Client: The target is a DUF3846 domain-containing protein: MALHIRTNLQTTIVNQTTNPDYFYAEDAEDGDIGMTLPAMQKLVGGFIETVRLAKPVVVEKVSYAWLVINEEGKLSGLAFNAIATKLAKLDNSIGISDVIVGDALLLEHGEIN

The starting antibody Fv is: VH: DVQLQESGPGLVKPSQSLSLTCSVTGYSITKGGEWNWIRQFPGNKLEWMGYITNLGNIDYNPSLKNRVSITRDTSKNQFFLKLNSVTAEDTARYYCTRETKRSDYWGQGTLVTVSA VL: DIVMTQSQKFMSTSVGDRVSITCKASQNVNNYLAWYQQKPGQSPKLLIYSATNRRTGVPDRFTGSGSGTDFTLTINNMKSEDLADYFCQQSFILPYTFGAGTKLELK

Predicted starting complex, target first:
């Protein structure tokens, strides 16, 4: 399960049921299920950078272990993301004067693929 | 038929560095999963040492962060462990693993003994 | 670090028994708990992921239950091939941590 965090402060649940084309499963016996790289790039609007949250973020009983952001967001002039910036600062994943820009994703443990 | 195989020296002297290679066949290390180093001490205690993900994100066990590094060579489909300044307490069987949400894959493990 | 406690180091059992192995986390790990089986001379093998889900190919006699801090692996109708070490592992908070293991032995 993923949470799409927009710069306009809207958040949207993204999962295999609502967006089946954004996820893949490997073989049926031992297959992984996770968001595809193209889907992550589409949702953040470019190349991605991933951050493991040492302390997961819990939203509506779902635990998210990964934050995915636009790797080049500042160079591309993307808008400030207040929710993502707050999450990254709480986990000490960015410096106190730094910010996250552009849309971001939260992903469950084992769903970054 | 994903297969992982550890290789490296079985005997390392104290204060030196331990270097291991995990060779992966049947699956690309850039495609999916967490690619871990896990060790098992005499007495069967398991310790997660760290991972490199399919996307290149790296995290270490904080108890080892000053001594451990994990790297990869995607062109050879290999990832590596380096552990510096070893002591007899680093004697263990070292495993490389692929972890996913629904499954795991382990090498057979390689015994590393740290002894003068 | 989250400490994973398996209070029973050894458990004596017989073929056909129902066996329950417990694991307690020092903090909430939600459902991010796995159970591993390790037979002598072999690598650990995943049995249960996300606290309750069997890995593909794991027999139905293995059942995971619990959430938060208290977890149980139950083996119904124990078979001789189930004699092994069993480890729990949390993957909720870094670093990932394992229990010390529970060894099943014949009575």
């Amino acid at each position: 399960m993923a949470l799409h965090i927009r710069t306009n402060l809207q958040t949207t649940i993204v999962n295999q049921t609502t967006n089946p084309d954004y996820f893949y499963a490997e073989d049926a016996e031992d297959g992984d299920i996770g968001m595809t790289l193209p889907a992550m790039q589409k949702l953040v609007g470019g190349f991605i950078e991933t951050v493991r949250l040492a302390k997961p973020v819990v939203v509506e009983k779902v635990s998210y272990a990964w934050l995915v952001i636009n790797e080049e967001g500042k160079l591309s002039g993307l808008a400030f993301n207040a929710i993502a910036t707050k999450l990254a600062k709480l986990d000490n994943s960015i410096g106190i004067s730094d910010v996250i820009v552009g849309d971001a994703l939260l992903l469950e443990h084992g769903e970054i693929n | 038929d994903v297969q992982l195989q550890e290789s490296g020296p079985g005997l390392v002297k104290p204060s030196q560095s331990l270097s291991l290679t995990c060779s992966v066949t049947g699956y690309s290390i850039t495609k999916g999963g967490e690619w871990n180093w896990i060790r098992q001490f005499p007495g069967n205690k398991l310790e997660w040492m760290g991972y490199i993900t399919n996307l290149g994100n790296i995290d270490y066990n904080p108890s080892l962060k000053n001594r451990v590094s994990i790297t990869r060579d995607t062109s050879k489909n290999q990832f590596f462990l380096k552990l510096n300044s070893v002591t007899a307490e680093d004697t263990a069987r070292y495993y490389c693993t692929r972890e996913t949400k629904r499954s795991d894959y382990w090498g057979q493990g390689t015994l590393v003994t740290v002894s003068a | 670090d989250i400490v994973m406690t398996q209070s029973q180091k050894f458990m004596s059992t017989s073929v056909g028994d129902r066996v329950s192995i417990t694991c307690k986390a020092s903090q909430n790990v939600n459902n991010y708990l796995a159970w591993y089986q390790q037979k002598p001379g072999q690598s650990p093998k995943l049995l249960i992921y996300s606290a309750t889900n069997r890995r593909t190919g794991v027999p139905d006699r293995f059942t995971g239950s619990g959430s938060g801090t208290d977890f149980t692996l139950t083996i119904n109708n124990m078979k001789s091939e189930d004699l092994a070490d069993y480890f729990c592992q949390q993957s909720f908070i870094l670093p990932y941590t394992f229990g010390a293991g529970t060894k099943l032995e014949l009575k």

What does the site look like?

Consultant: It includes an acidic target loop around E26, D30 and D32, strands bearing T50, R52 and W66, and the stretch from E108 to N113. All structures and binding effects here are computed predictions, not laboratory measurements. HC and LC mark the binder's heavy and light chains, each numbered sequentially.

Client: Should the candidate with D to E at HC position 59 and R to L at HC position 102 be considered a downgrade?

Consultant: Yes, a large predicted downgrade. HC D59 only grazes target R52, and HC R102 grazes target G31 and I33, so the contacts don't explain it. The candidate has no reliable pose, and the parent, our best design so far, stays.

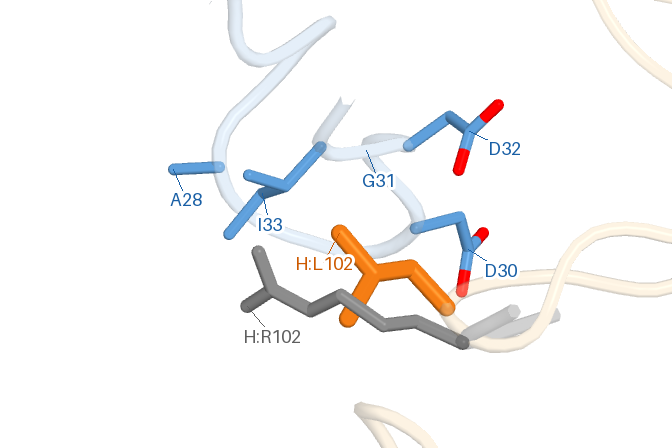
R to L at HC position 102, overlaid on the parent's pose, with the old side chain gray, the new orange, and target residues including G31 and I33 blue. Each close-up shows one of several predicted models, with close polar atoms joined by dashes; the text counts only contacts that most of the models share.

Client: Do Y to Q at HC position 27 and Y to I at LC position 96 sacrifice binding strength?

Consultant: Yes, predicted strength is sacrificed. HC Y27 hydrogen-bonds to target E26, and LC Y96 to target R52 and H109. Both rings also supply packing, so either loss could matter, but the new contacts are uncertain.

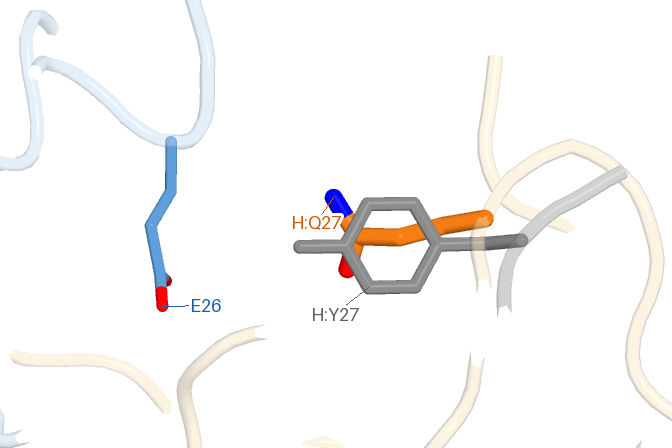
Y to Q at HC position 27, beside target E26.

Client: After L to D at HC position 55, how well does this binder bind?

Consultant: Probably far less well, the predictions say. HC L55, in CDR-H2, rests against target I112. No dependable pose emerges, but I infer that a charged carboxylate suits this hydrophobic neighbor poorly.

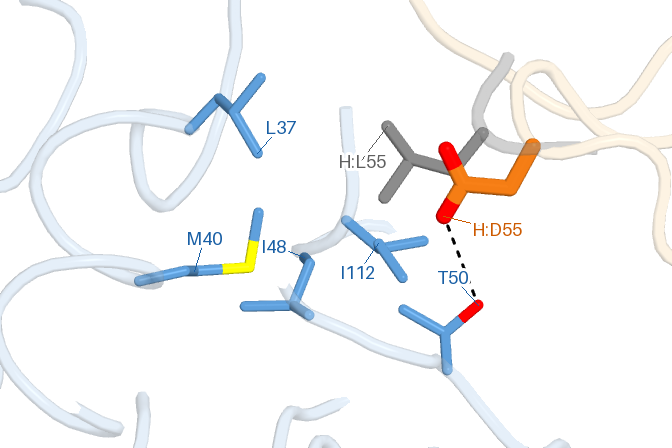
L to D at HC position 55, near target T50 and I112.

Client: Does K to A at HC position 101 make the association less stable?

Consultant: Yes, the modelled association becomes less stable. HC K101, in CDR-H3, forms salt bridges with target E108 and E111 and lies against G110. The candidate's placement is unclear, but alanine cannot pair with those acids, which probably explains the loss.

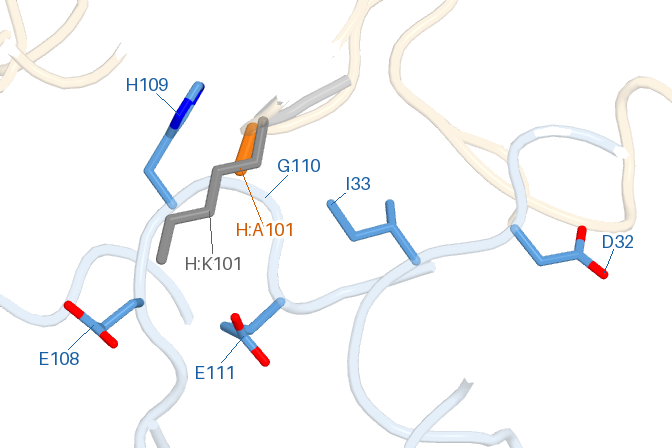
K to A at HC position 101, with target E108, G110 and E111.

Client: Is Y to K at HC position 51, with S to T at LC position 91, a downgrade from the parent?

Consultant: Yes, a steep one is predicted. HC Y51 hydrogen-bonds to target R52 and leans on W66, while LC S91 hydrogen-bonds to target H109. Lysine might repel the arginine, but with paired edits and no trustworthy pose, I cannot assign blame.

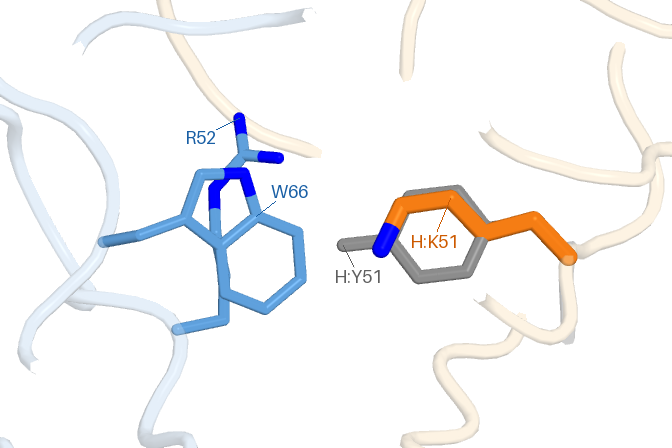
Y to K at HC position 51, beside target R52 and W66.

Client: Do N to F at HC position 54 and N to D at HC position 57 cost binding strength?

Consultant: Yes, computed strength falls. HC N54 touches target N113, while HC N57 hydrogen-bonds to the target's T50 backbone and meets W66. The new arrangement is unresolved, though added bulk or charge could disturb this part of CDR-H2.

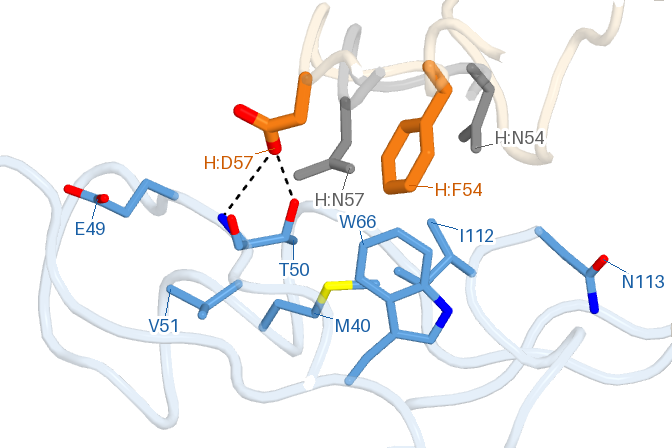
N to F at HC position 54 and N to D at HC position 57, with target T50, W66 and N113.

Client: How well does it bind after Y to I at HC position 105 and F to R at LC position 92?

Consultant: Probably less well than before, by prediction. HC Y105 only brushes target D30, whereas LC F92 lies against target P56 and S63. Aromatic rings stack well on proline, so losing that ring may hurt, but the edits come together and their new contacts are unknown.

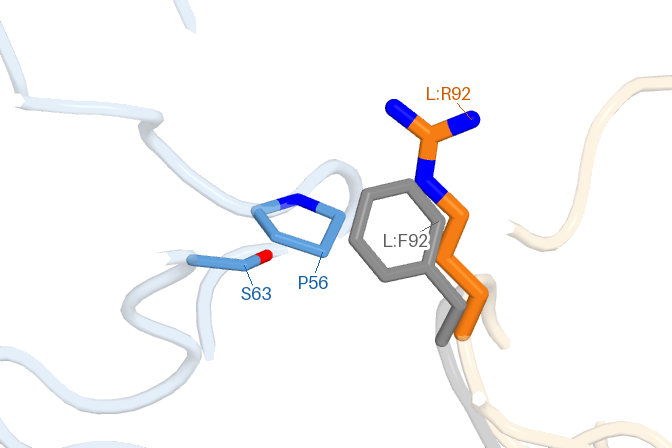
F to R at LC position 92, beside target P56 and S63.

Client: Does T to Y at HC position 100 destabilize the association?

Consultant: Yes, it is predicted to be less stable. HC T100 sits against target D32. A tyrosine ring may be too large here, although there is no firm pose to confirm crowding.

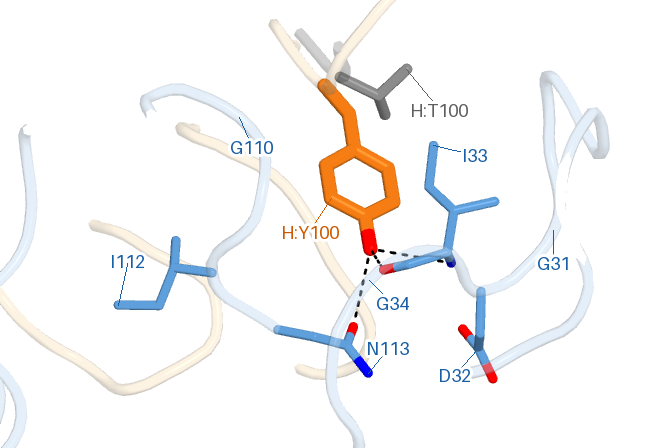
T to Y at HC position 100, with target G31, D32 and I33.

Client: Should N to L at HC position 54, on its own, count as a downgrade?

Consultant: Yes, a predicted downgrade. The parent's asparagine meets target N113, a polar neighbor, and leucine's placement is uncertain. Both candidates with a hydrophobic residue here fare worse, which suggests a preference for a polar side chain.

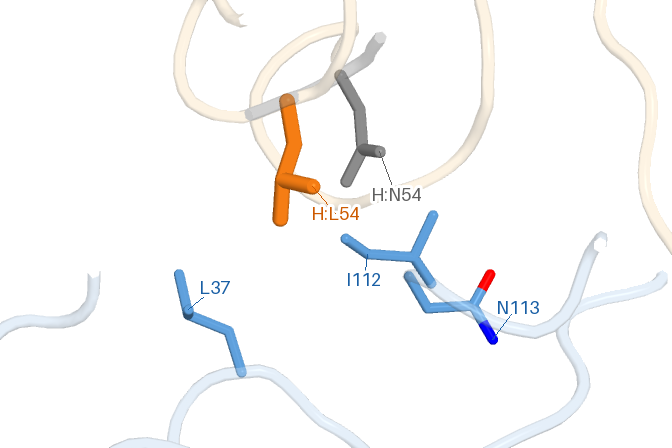
N to L at HC position 54, near target L37, I112 and N113.

Client: Do Y to R at HC position 51 and I to L at LC position 93 give up binding strength?

Consultant: Yes, modelled strength drops, without a dependable pose. LC I93 only skims target A54 and P56. HC position 51 again trades a ring against target W66 for a positive charge near target R52, a plausible cause that neither candidate isolates.

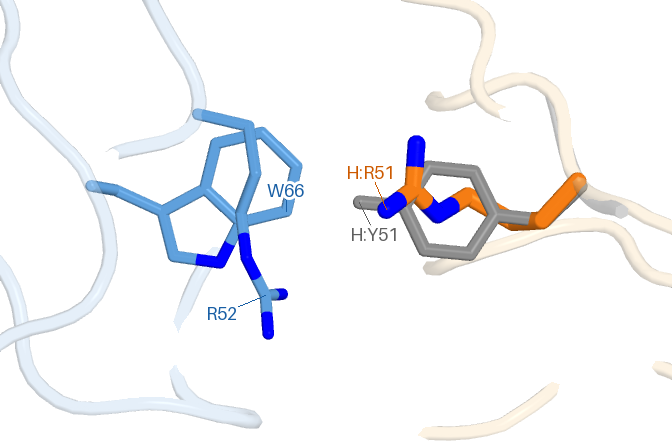
Y to R at HC position 51, beside target R52 and W66.

Client: After T to K at LC position 56 and I to E at LC position 93, how well does it bind?

Consultant: Probably better than before, according to the predictions, and both edits enter the parent. LC T56, in CDR-L2, hydrogen-bonds to the backbone of target E29, whereas lysine forms a salt bridge with its side chain. LC E93, in CDR-L3, rests against target K55, replacing isoleucine's marginal contacts.

Each edit puts a charge near its opposite, so either could help. The gain comes despite losing the salt bridge from HC K101 to target E108 and the hydrogen bond from LC Y96 to target H109.

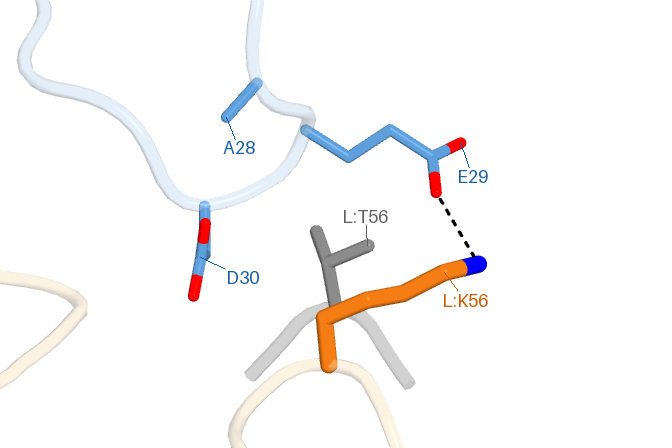
T to K at LC position 56, with target A28, E29 and D30.

Client: Does Y to V at LC position 32 make the association less stable?

Consultant: No, the computed association becomes more stable, and the edit is carried forward. LC Y32, in CDR-L1, hydrogen-bonds to the target's S63 backbone and presses against S63 and H109, while valine hardly reaches either.

That local loss doesn't explain the gain, but the smaller residue may let the binder settle differently. HC K101 regains its salt bridge with target E108, and HC R102 adds packing and a backbone hydrogen bond with target D32, although HC E34 and Y51 lose their polar links to target R52.

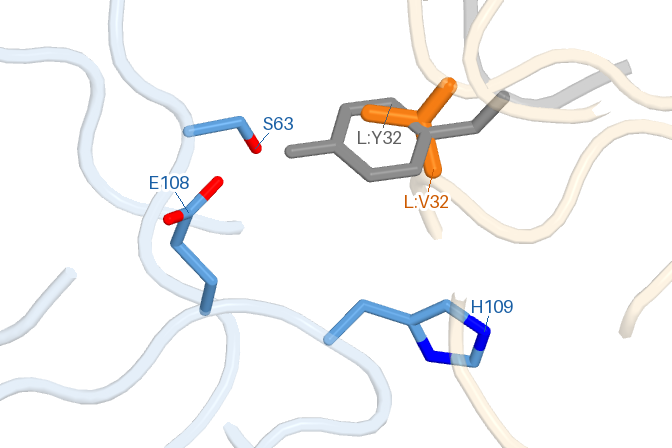
Y to V at LC position 32, with target S63, E108 and H109.

Client: Is Y to G at HC position 27, with R to Q at HC position 98, a downgrade?

Consultant: No, essentially a lateral move in the predictions, so the parent stays. Glycine gives up the hydrogen bond from HC Y27 to target E26. HC R98 only grazes target D32 in this parent, and glutamine similarly grazes G31. Other shifts, including a new backbone hydrogen bond between HC K101 and target G110, may offset the losses.

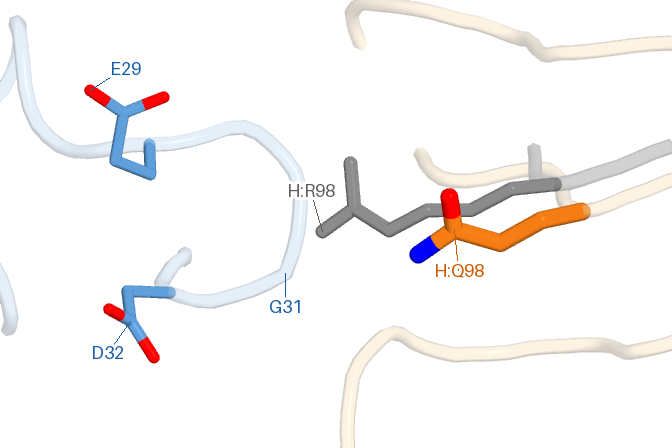
R to Q at HC position 98, near target E29, G31 and D32.

Client: Do L to A at HC position 55 and T to N at HC position 100 sacrifice binding strength?

Consultant: No, predicted strength improves greatly, and this candidate becomes the parent. HC A55 sits against target T50, where leucine meets I112. At HC position 100, threonine's hydrogen bond and packing with target D32 give way to asparagine's hydrogen bond to the target's G31 backbone and packing against I33.

The acidic loop is also held differently: HC V2 and Y27 now touch target D30, and HC Y27 moves its hydrogen bond from target E26 to D32. That rearrangement may contribute, but neither edit can take sole credit.

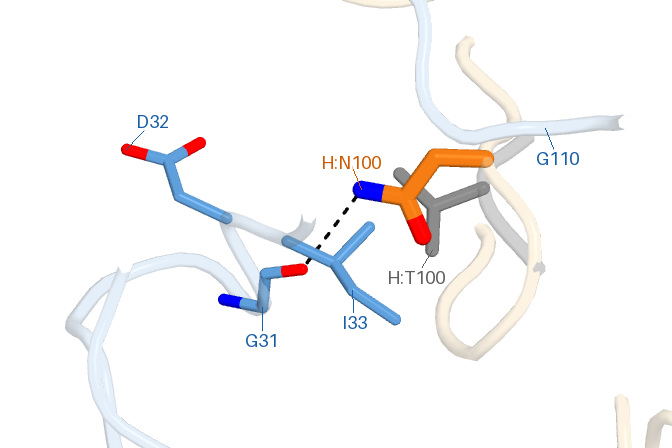
T to N at HC position 100, with target G31, D32 and I33.

Client: How well does it bind after E to L at HC position 34 and N to D at HC position 57?

Consultant: It is expected to bind far less well, so neither edit is kept. In this parent, HC E34 forms a salt bridge with target R52, and HC N57 hydrogen-bonds to both the backbone and side chain of target T50. The new pose is uncertain, but leucine cannot pair with arginine, and aspartate lacks asparagine's side-chain hydrogen-bond donor. Either could be costly.

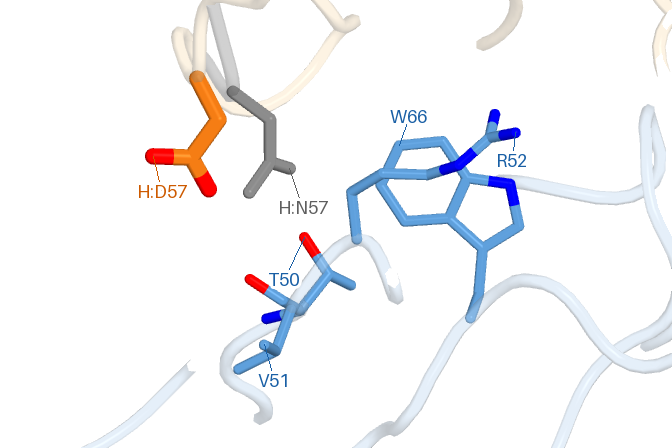
N to D at HC position 57, overlaid on the parent's pose, with target T50, R52 and W66.

Client: Does N to S at HC position 100 make the association less stable?

Consultant: Yes, far less stable as modelled, and the parent stays. Serine hydrogen-bonds to target D32 instead of engaging G31 and I33. HC V2 and Y27 lose their recently gained contacts, and new ones to target D30 from HC S103, HC Y105 and LC R55 apparently don't compensate. This single edit shows that asparagine matters here, perhaps because its longer amide reaches the target's backbone.

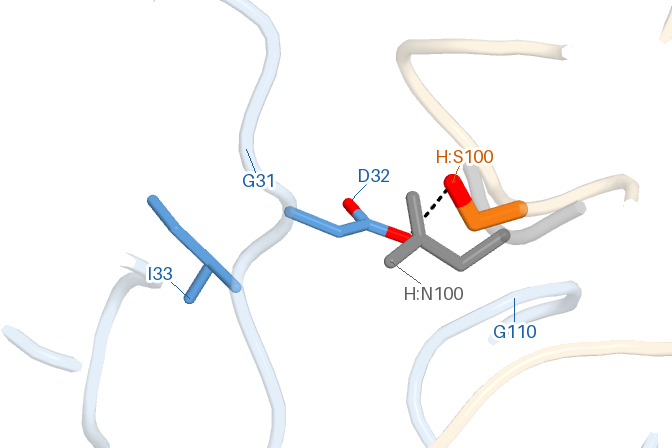
N to S at HC position 100, with target G31, D32 and I33.

Client: Which design is best overall?

Consultant: The one combining L to A at HC position 55, T to N at HC position 100, Y to V at LC position 32, T to K at LC position 56 and I to E at LC position 93. It is predicted to bind far better than the start, with a confidently modelled interface.

Its sequence is: VH: DVQLQESGPGLVKPSQSLSLTCSVTGYSITKGGEWNWIRQFPGNKLEWMGYITNAGNIDYNPSLKNRVSITRDTSKNQFFLKLNSVTAEDTARYYCTRENKRSDYWGQGTLVTVSA VL: DIVMTQSQKFMSTSVGDRVSITCKASQNVNNVLAWYQQKPGQSPKLLIYSATNRRKGVPDRFTGSGSGTDFTLTINNMKSEDLADYFCQQSFELPYTFGAGTKLELK

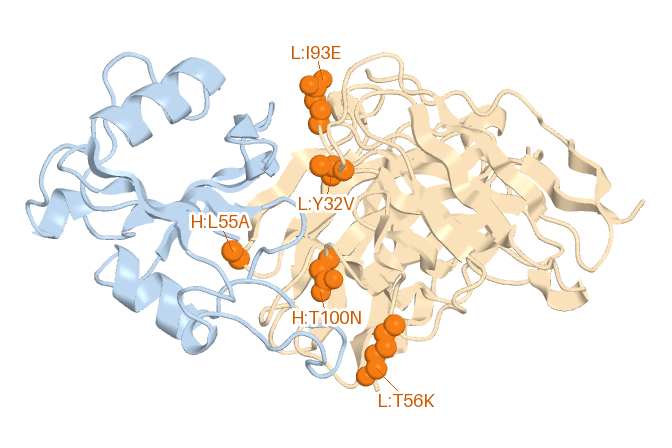
The whole final complex, with the target pale blue, the binder pale orange, and side chains that differ from the start as orange spheres.

Client: What does this target want from a binder?

Consultant: The predictions favor asparagine at HC position 100 against target G31 and I33, lysine at HC position 101 for target E108 and E111, and polar asparagine at HC position 54 beside target N113. They also favor a nonpolar residue at HC position 55 and valine over tyrosine at LC position 32.

Paired edits suggest, less firmly, keeping HC E34 and LC Y96 for target R52, HC Y51 for target W66, HC N57 for target T50, HC R102 for the acidic loop, and LC F92 for target P56. The predictions discourage aspartate at HC position 55, hydrophobic residues at HC position 54, and serine or tyrosine at HC position 100, and they cast doubt on a positive charge at HC position 51 or a negative one at HC position 57.